# Minibinder substitutions against a Streptomyces antitoxin

A phenylalanine juts from a target helix at the centre of this site, with leucines nearby and charged residues along the rim. The target is a prevent-host-death family antitoxin from a Streptomyces type II toxin-antitoxin system.

Target sequence: MSERKERRMGVSDVRANMTEVIAEVRILGAPVVLTRRETPQAVLISVADYEQSKALRRFADLLKERDADLHEELLAAATVKPRRVVKRRLKPDDEDVF

Starting minibinder, 80 residues: HMSWEEQLEEIMRQLLAALRRLRESGSDEALDGLIDLIRRIVRSLERRLRETSEGAEETTWAKYFFMYFLGAAEAARRAQ

A model of the two together, with the target as the first chain:
């Protein structure tokens, strides 16, 4: 999800290359962050991503209104980094030999 | 057949239980269970959109929401 590549482009460069930038956003699905003096100002996203973002927000708002416990669990799940599952789970030491 | 409200409440109940199990254990089995649940939810929402217009707007929002989470959960599973 958040692993999509994003580009940073100056506003002037975007303006000069608008058609190509729009095509890249639409086809590749990667956002373009518009900068001014290296400071992020806005983001170009595809229409598909925009509609998905709106639907996600509306449903999240519905959940928060109807079930605060569920809303909190979803927020917690969204902020937890994947566990380092190298050689064992959260269970006790199972490599003991016996 | 369930009304939208009844379906939503059942979805919320099962999802909360699955998320709590994942948070408590962190196991591959709990993650697989969550993924299976989300797949079933998406299919159920798609079926509802075919069968009735009742609550179609909210059903569509829920479908996008769960499709997003399904992708994230599957990606997390592949990383393990």
């Amino acid at each position: 999800m958040s692993e999509r590549k994003e580009r940073r482009m100056g506003v002037s460069d975007v303006r000069a290359n608008m058609t190509e930038v729009i095509a890249e956003v639409r086809i590749l699905g990667a956002p373009v962050v518009l900068t001014r003096r290296e400071t992020p100002q806005a983001v170009l996203i595809s229409v598909a991503d925009y509609e998905q973002s709106k639907a996600l927000r509306r449903f999240a708002d519905l959940l928060k209104e109807r079930d605060a416990d569920l809303h909190e669990e979803l927020l917690a799940a969204a902020t937890v980094k994947p566990r380092r599952v190298v050689k064992r789970r959260l269970k006790p030491d199972d490599e003991d030999v016996f | 057949h369930m009304s939208w409200e009844e379906q939503l409440e059942e979805i919320m109940r099962q999802l909360l239980a699955a998320l709590r199990r994942l948070r408590e254990s962190g196991s591959d089995e709990a993650l697989d269970g969550l993924i299976d649940l989300i797949r079933r939810i998406v299919r159920s929402l798609e079926r509802r959109l075919r069968e009735t217009s009742e609550g179609a707007e909210e059903t569509t929002w829920a479908k996008y929401f769960f499709m997003y989470f399904l992708g994230a959960a599957e990606a997390a599973r592949r990383a393990q």

That phenylalanine, target Phe59, meets binder helices 1 and 3, and helix 1 also forms salt bridges with target Arg66, Asp69 and Glu73. Each effect reflects how a structure prediction model rates the interface, so structures and outcomes are computed, not measured. Every candidate is built on, and compared with, the best design so far, called the incumbent.

## p.Trp61Asn

Replacing tryptophan with asparagine in binder helix 3 is predicted to impair binding. Trp61 lies against target Ala55, Arg58 and Phe59. A small polar amide probably covers less of that patch, which may matter in this background, but the model cannot place the candidate reliably.

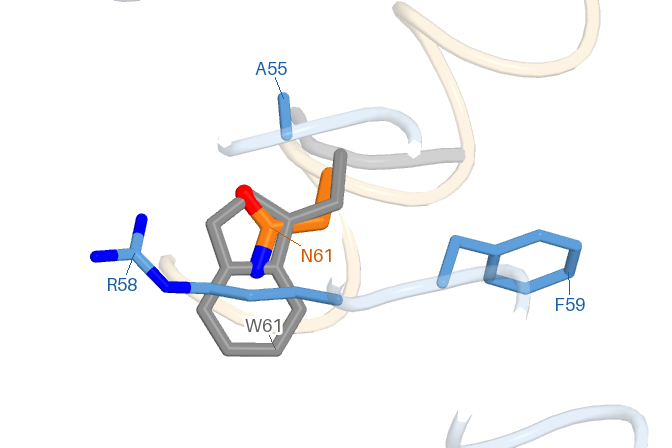
Binder p.Trp61Asn, with the old side chain in gray, the new one in orange, and target Ala55, Arg58 and Phe59 in blue. Dashes in these pictures mark polar contacts in a single prediction; a bond that most other predictions lack is treated as absent in the text.

## p.Leu16Trp and p.Ala62Ser

This pair ranks lower than the incumbent. Binder Leu16, in helix 1, touches target Asp69, Leu70 and Glu73, while Ala62, in helix 3, rests on target Phe59. Tryptophan could crowd the first site, and serine could put a hydroxyl in nonpolar surroundings. The resulting pose is uncertain, and neither substitution can be blamed individually.

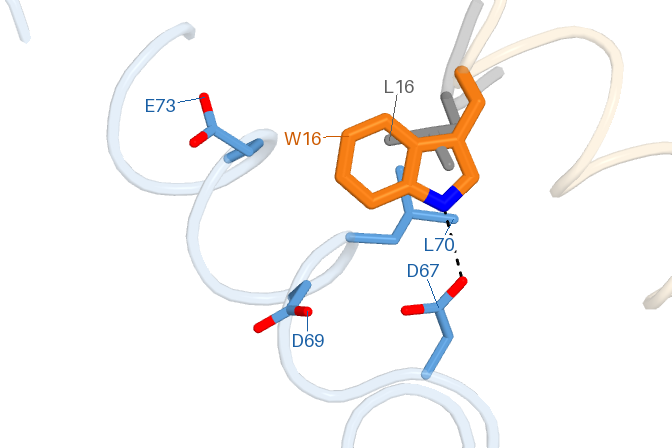
Binder p.Leu16Trp with target Asp67, Asp69, Leu70 and Glu73.

## p.Phe65Leu

With leucine at position 65 in helix 3, the design is less likely to bind, by the model. Binder Phe65 nestles among target Leu56, Phe59, Ala60, Leu63 and Leu74. No dependable pose emerges for the candidate, but leucine is also hydrophobic, which suggests that the ring's size and flat shape matter.

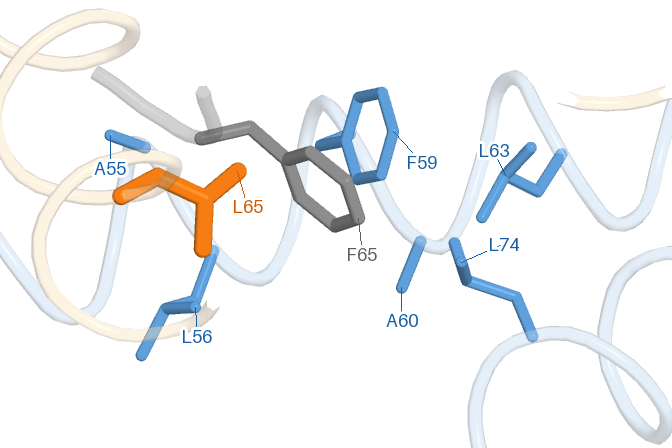
Binder p.Phe65Leu among target Leu56, Phe59, Ala60, Leu63 and Leu74.

## p.Glu58Trp and p.Phe65Ile

Together, these helix 3 substitutions are predicted to be harmful. Binder Glu58 only grazes target Phe59, Leu62 and Arg66, whereas Phe65 fills the hydrophobic pocket. Losing the ring is a plausible cause, although the bulky tryptophan may contribute and the new contacts are unresolved.

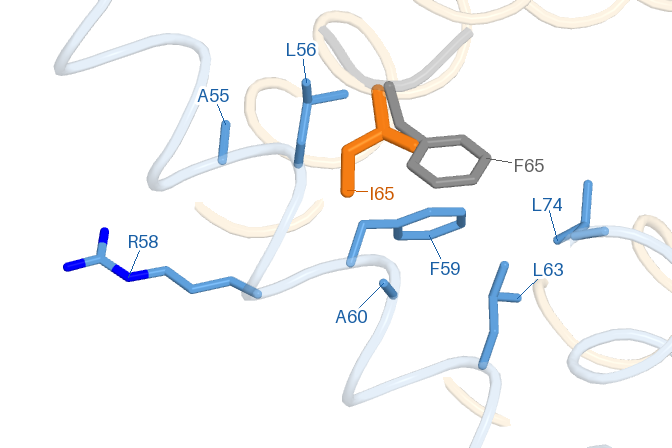
Binder p.Phe65Ile, laid onto the earlier design's pose, with target Leu56, Phe59, Leu63 and Leu74.

## p.Leu8Ile and p.Ser25Ala

The candidate with both helix 1 changes ranks lower. Binder Leu8 sits against target Phe59, Leu62 and Arg66, while Ser25 just brushes target Arg83. Isoleucine branches closer to the backbone and may fit less well, but without a trustworthy pose or separate variants this remains an inference.

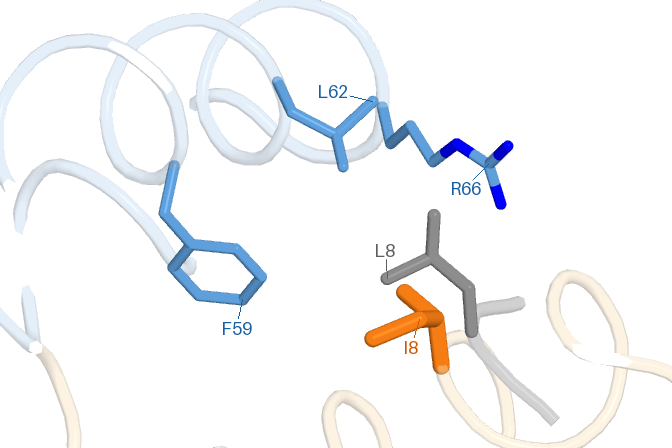
Binder p.Leu8Ile beside target Phe59, Leu62 and Arg66.

## p.Arg23Lys and p.Tyr68Phe

These substitutions are predicted to be harmless, ranking about level with the incumbent, which stays. In binder helix 1, Lys23 keeps the salt bridge that arginine makes with target Glu73. In helix 3, Phe68 covers target Leu56 as tyrosine does. A positive charge and an aromatic ring, respectively, seem sufficient.

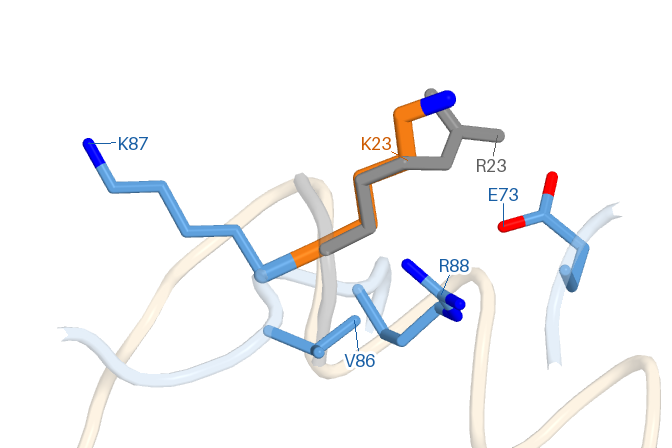
Binder p.Arg23Lys, with the old binder laid onto the new pose, near target Glu73, Val86, Lys87 and Arg88.

## p.Ile38Val and p.Tyr64Phe

The model rates this candidate as less likely to bind. Binder Ile38, in helix 2, has no consistent target contact, and Tyr64, in helix 3, leans on target Ala55. Valine might loosen the binder's own packing, or the tyrosine hydroxyl might matter. The candidate's placement is unclear, and the contacts do not explain the result.

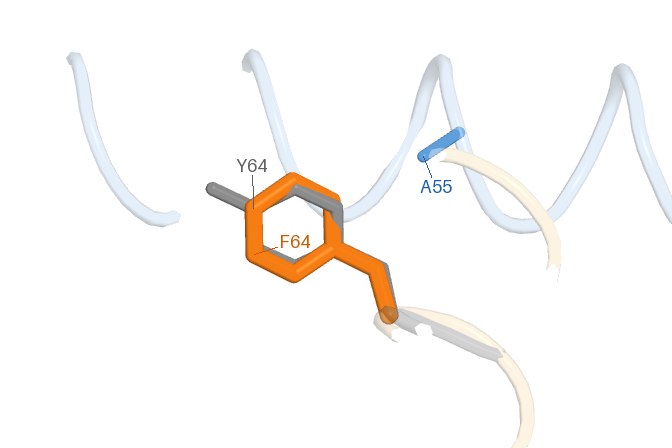
Binder p.Tyr64Phe, laid onto the earlier design's pose, beside target Ala55.

## p.Leu8Gly and p.Glu24Val

Predicted binding is impaired by this helix 1 pair. Glycine removes the binder side chain that meets target Phe59, Leu62 and Arg66, and it generally destabilizes helices. Binder Glu24 makes no lasting target contact, so position 8 is the likelier cause, although valine also suits helices less well. No reliable pose is available to check.

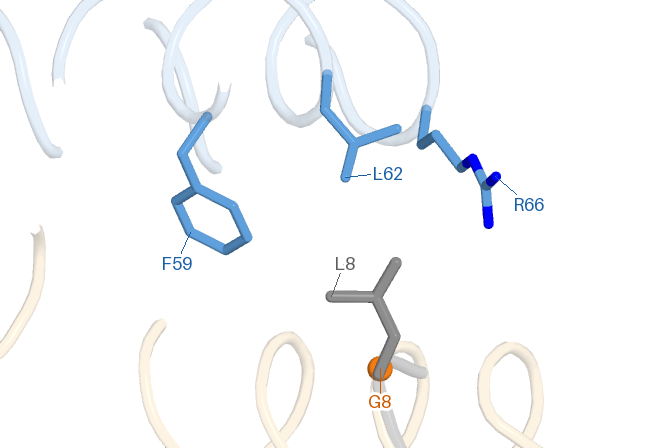
Binder p.Leu8Gly, laid onto the earlier design's pose, with target Phe59, Leu62 and Arg66.

## p.Ala62Leu

Enlarging binder Ala62 to leucine is predicted to be harmful. The alanine methyl already reaches target Phe59, and the candidate has no well-defined placement. Space here is probably tight, a reading that also fits the serine-containing candidate.

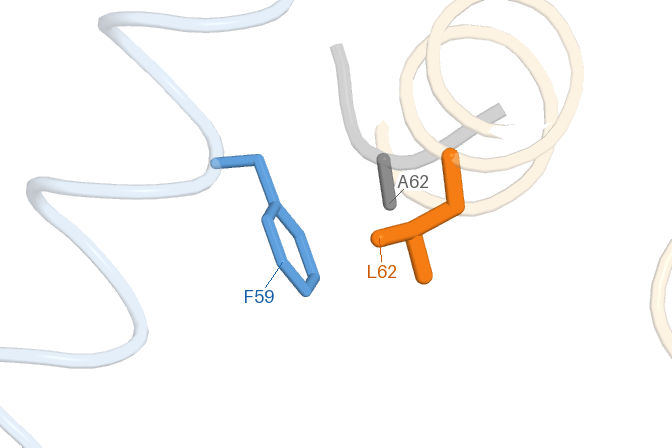
Binder p.Ala62Leu next to target Phe59.

## p.Ala76Lys

Lysine near the end of binder helix 3 ranks higher, and this candidate replaces the starting design as the incumbent. Neither alanine nor lysine holds a steady target contact here, although binder Glu58 now settles against target Leu62. Lysine may suit an exposed position near a helix's C-terminus, but the local contacts do not account for the gain.

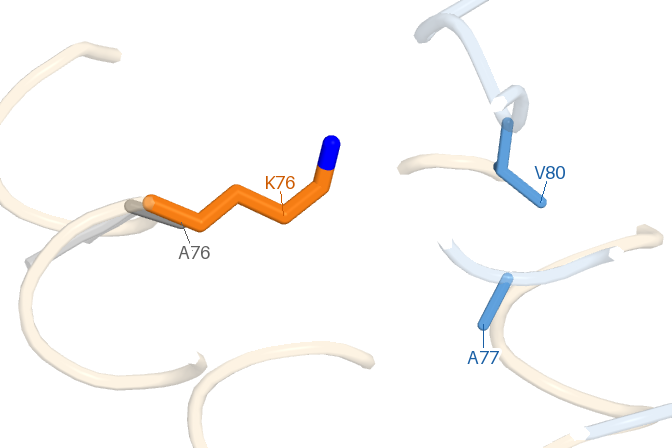
Binder p.Ala76Lys, with the old binder laid onto the new pose, near target Ala77 and Val80.

## p.Leu16Arg and p.Trp61Asn

This combination is predicted to improve binding, and both substitutions are carried forward. Binder Arg16 retains leucine's contact with target Leu70 and adds a salt bridge to Asp67, a natural role for a long side chain with a charged tip. Binder Asn61 touches target Ala55 and Arg58 but lacks tryptophan's contact with Phe59.

The pose shifts. Binder Trp4 reaches target Phe59, binder Phe69 meets target Ala78, and binder Lys76 hydrogen-bonds to the backbone of target Ala77. Meanwhile, binder Leu15 leaves target Leu70, and binder Arg20 parts from target Glu73. Because p.Trp61Asn alone ranks lower in the starting design, its effect may depend on Arg16 or Lys76, or Arg16 may simply outweigh its cost.

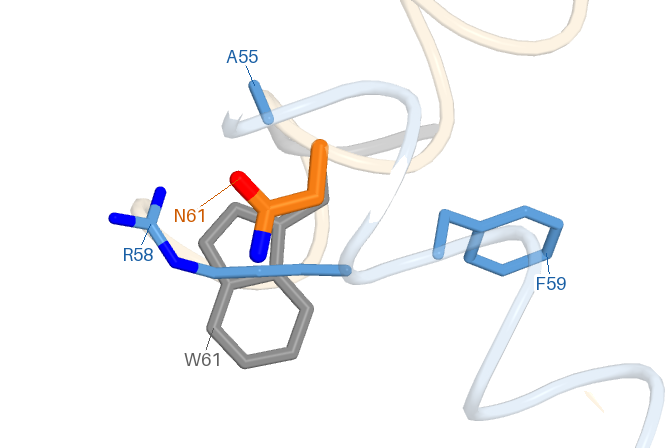
Binder p.Trp61Asn with target Ala55, Arg58 and Phe59.

## p.Phe69Ile and p.Ala72Leu

With both helix 3 changes, the candidate is more likely to bind, by the model, and becomes the incumbent. Binder Phe69 contacts target Leu74 and Ala78, whereas Ile69 contacts Leu74 and Leu75. Binder Ala72 scarcely reaches target Ala78, but Leu72 rests on both Ala78 and Thr79.

Binder Tyr64, Phe65 and Ala73 also gain contacts with target Leu56, Leu75 and Ala78, respectively, while Lys76 loses a hydrogen bond to the backbone of target Thr79. The pair appears to extend nonpolar packing toward the end of the target helix, and the credit cannot be divided.

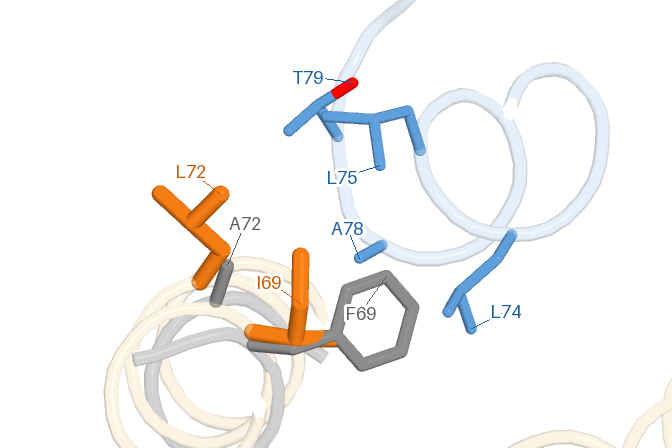
Binder p.Phe69Ile and p.Ala72Leu with target Leu74, Leu75, Ala78 and Thr79.

## p.Asn61Leu and p.Phe65Tyr

This candidate ranks below the incumbent. Binder Leu61 adds target Arg58 to the Ala55 and Phe59 contacts that Asn61 now makes. Binder Tyr65 keeps most of the pocket, loses target Leu75 and hydrogen-bonds to target His71.

The binder moves, gaining a salt bridge from its Glu57 to target Arg58 and packing against target Leu62 and Arg66. However, binder Trp4, Arg16 and Tyr64 lose touch with target Phe59, Leu70 and Gln52, respectively. The new polar bonds apparently fail to offset the rearrangement, which either substitution could drive.

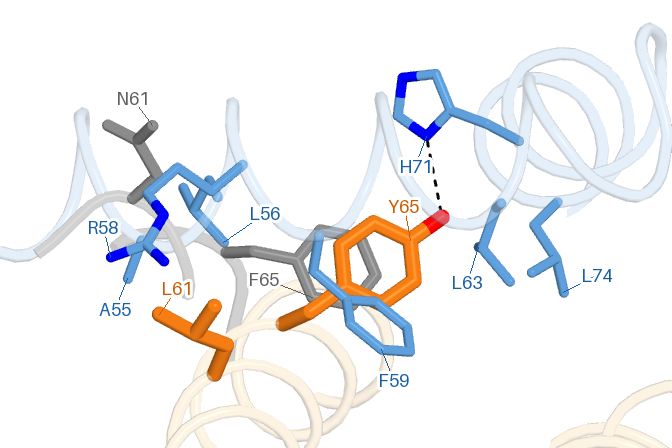
Binder p.Phe65Tyr and p.Asn61Leu with target Ala55, Arg58, Phe59, His71 and Leu74.

## p.Phe66Ala and p.Lys76Arg

The ranking is essentially unchanged by this helix 3 pair, so the incumbent is retained. Binder Ala66 gives up phenylalanine's contact with target Phe59. Binder Arg76 preserves the hydrogen bond to the backbone of target Ala77 and lies against Val80 instead of Ala78. Phe66 may be dispensable, unless the two changes offset each other.

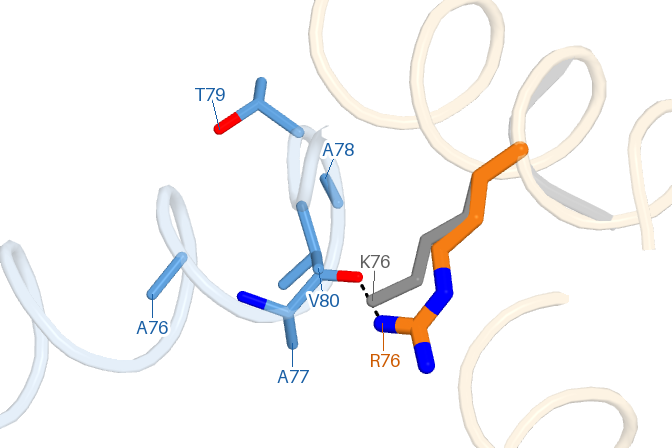
Binder p.Lys76Arg alongside target Ala77, Ala78, Thr79 and Val80.

## p.Phe65Ala

Cutting binder Phe65 back to alanine is predicted to impair binding. The methyl group still meets target Leu56 and Phe59 but no longer reaches Ala60, Leu63, Leu74 or Leu75. Binder Trp4 and Asn61 also lose target Phe59, and Tyr64 loses target Leu56, suggesting that the ring helps seat the surrounding interface.

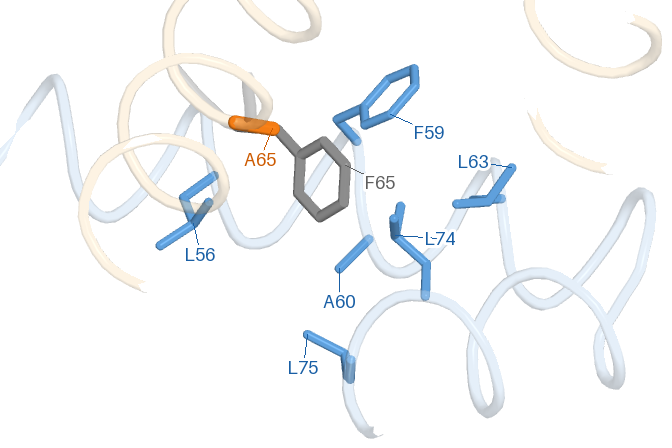
Binder p.Phe65Ala among target Leu56, Phe59, Ala60, Leu63, Leu74 and Leu75.

## p.Leu34Ile and p.Phe65Val

This pair ranks far lower than the incumbent. Binder Leu34, in helix 2, only skims target Leu74 and Ala77, while Phe65 spans the pocket from target Leu56 to Leu75. Valine probably underfills that space. The model finds no convincing pose, however, and Ile34 may contribute to the size of the drop.

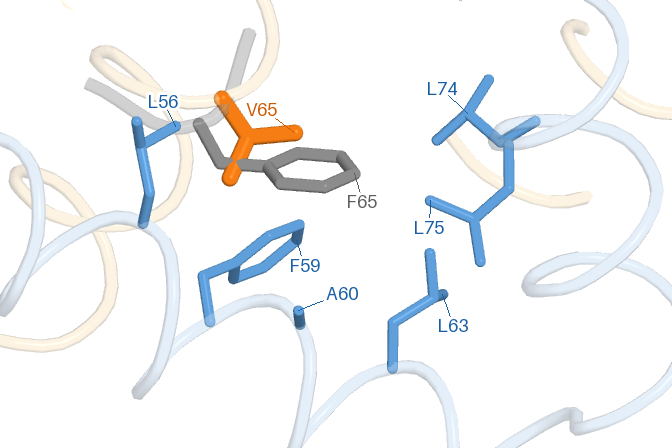
Binder p.Phe65Val with target Leu56, Phe59, Leu63, Leu74 and Leu75.

## p.Leu19Lys

Lysine at position 19 in binder helix 1 is predicted to be harmless but does not displace the incumbent. Leu19 touches target Glu73 and Leu74, whereas Lys19 leaves Leu74 and adds a salt bridge to its Glu73 contact. Binder Leu15 and Leu34 pick up target Leu70 and Leu74, respectively, while Phe65 loses target Leu75. These gains and losses seem to balance.

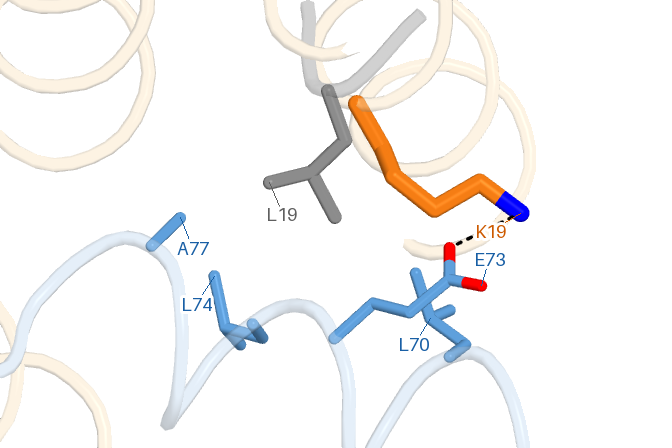
Binder p.Leu19Lys near target Leu70, Glu73, Leu74 and Ala77.

## The overall best design

The last incumbent carries p.Leu16Arg, p.Trp61Asn, p.Phe69Ile, p.Ala72Leu and p.Ala76Lys. It ranks far higher than the start, and its interface is predicted with confidence.

Final sequence: HMSWEEQLEEIMRQLRAALRRLRESGSDEALDGLIDLIRRIVRSLERRLRETSEGAEETTNAKYFFMYILGLAEAKRRAQ

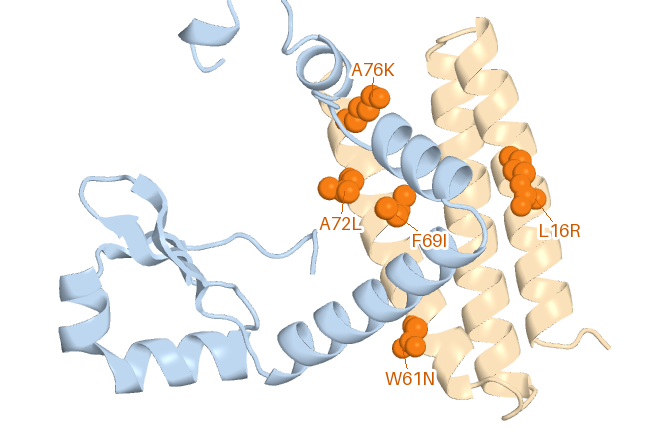
The whole final complex, with the target in pale blue, the binder in pale orange and side chains that differ from the start as orange spheres.

## What this target wants from a binder

The predictions favor phenylalanine at binder position 65, set among target Leu56, Phe59, Ala60, Leu63, Leu74 and Leu75. Every candidate that replaces it ranks lower, with leucine and alanine tested in isolation. Around target Phe59, the predictions favor a small alanine at binder position 62. Leu8 and Tyr64 also look worth keeping, although that evidence comes from paired substitutions.

Farther along helix 3, the favored arrangement combines aliphatic Ile69 and Leu72 over target Leu74, Leu75, Ala78 and Thr79, followed by a long basic side chain at position 76. At the rim, the best design matches charges, pairing binder Glu5, Arg16 and Arg23 with target Arg66, Asp67 and Glu73, respectively. Lysine appears acceptable at binder positions 19 and 23, as does phenylalanine at 68, while asparagine at 61 needs judging in context.

The predictions argue against shrinking the anchor at binder position 65, enlarging position 62, or accepting a new polar bond at the expense of established packing.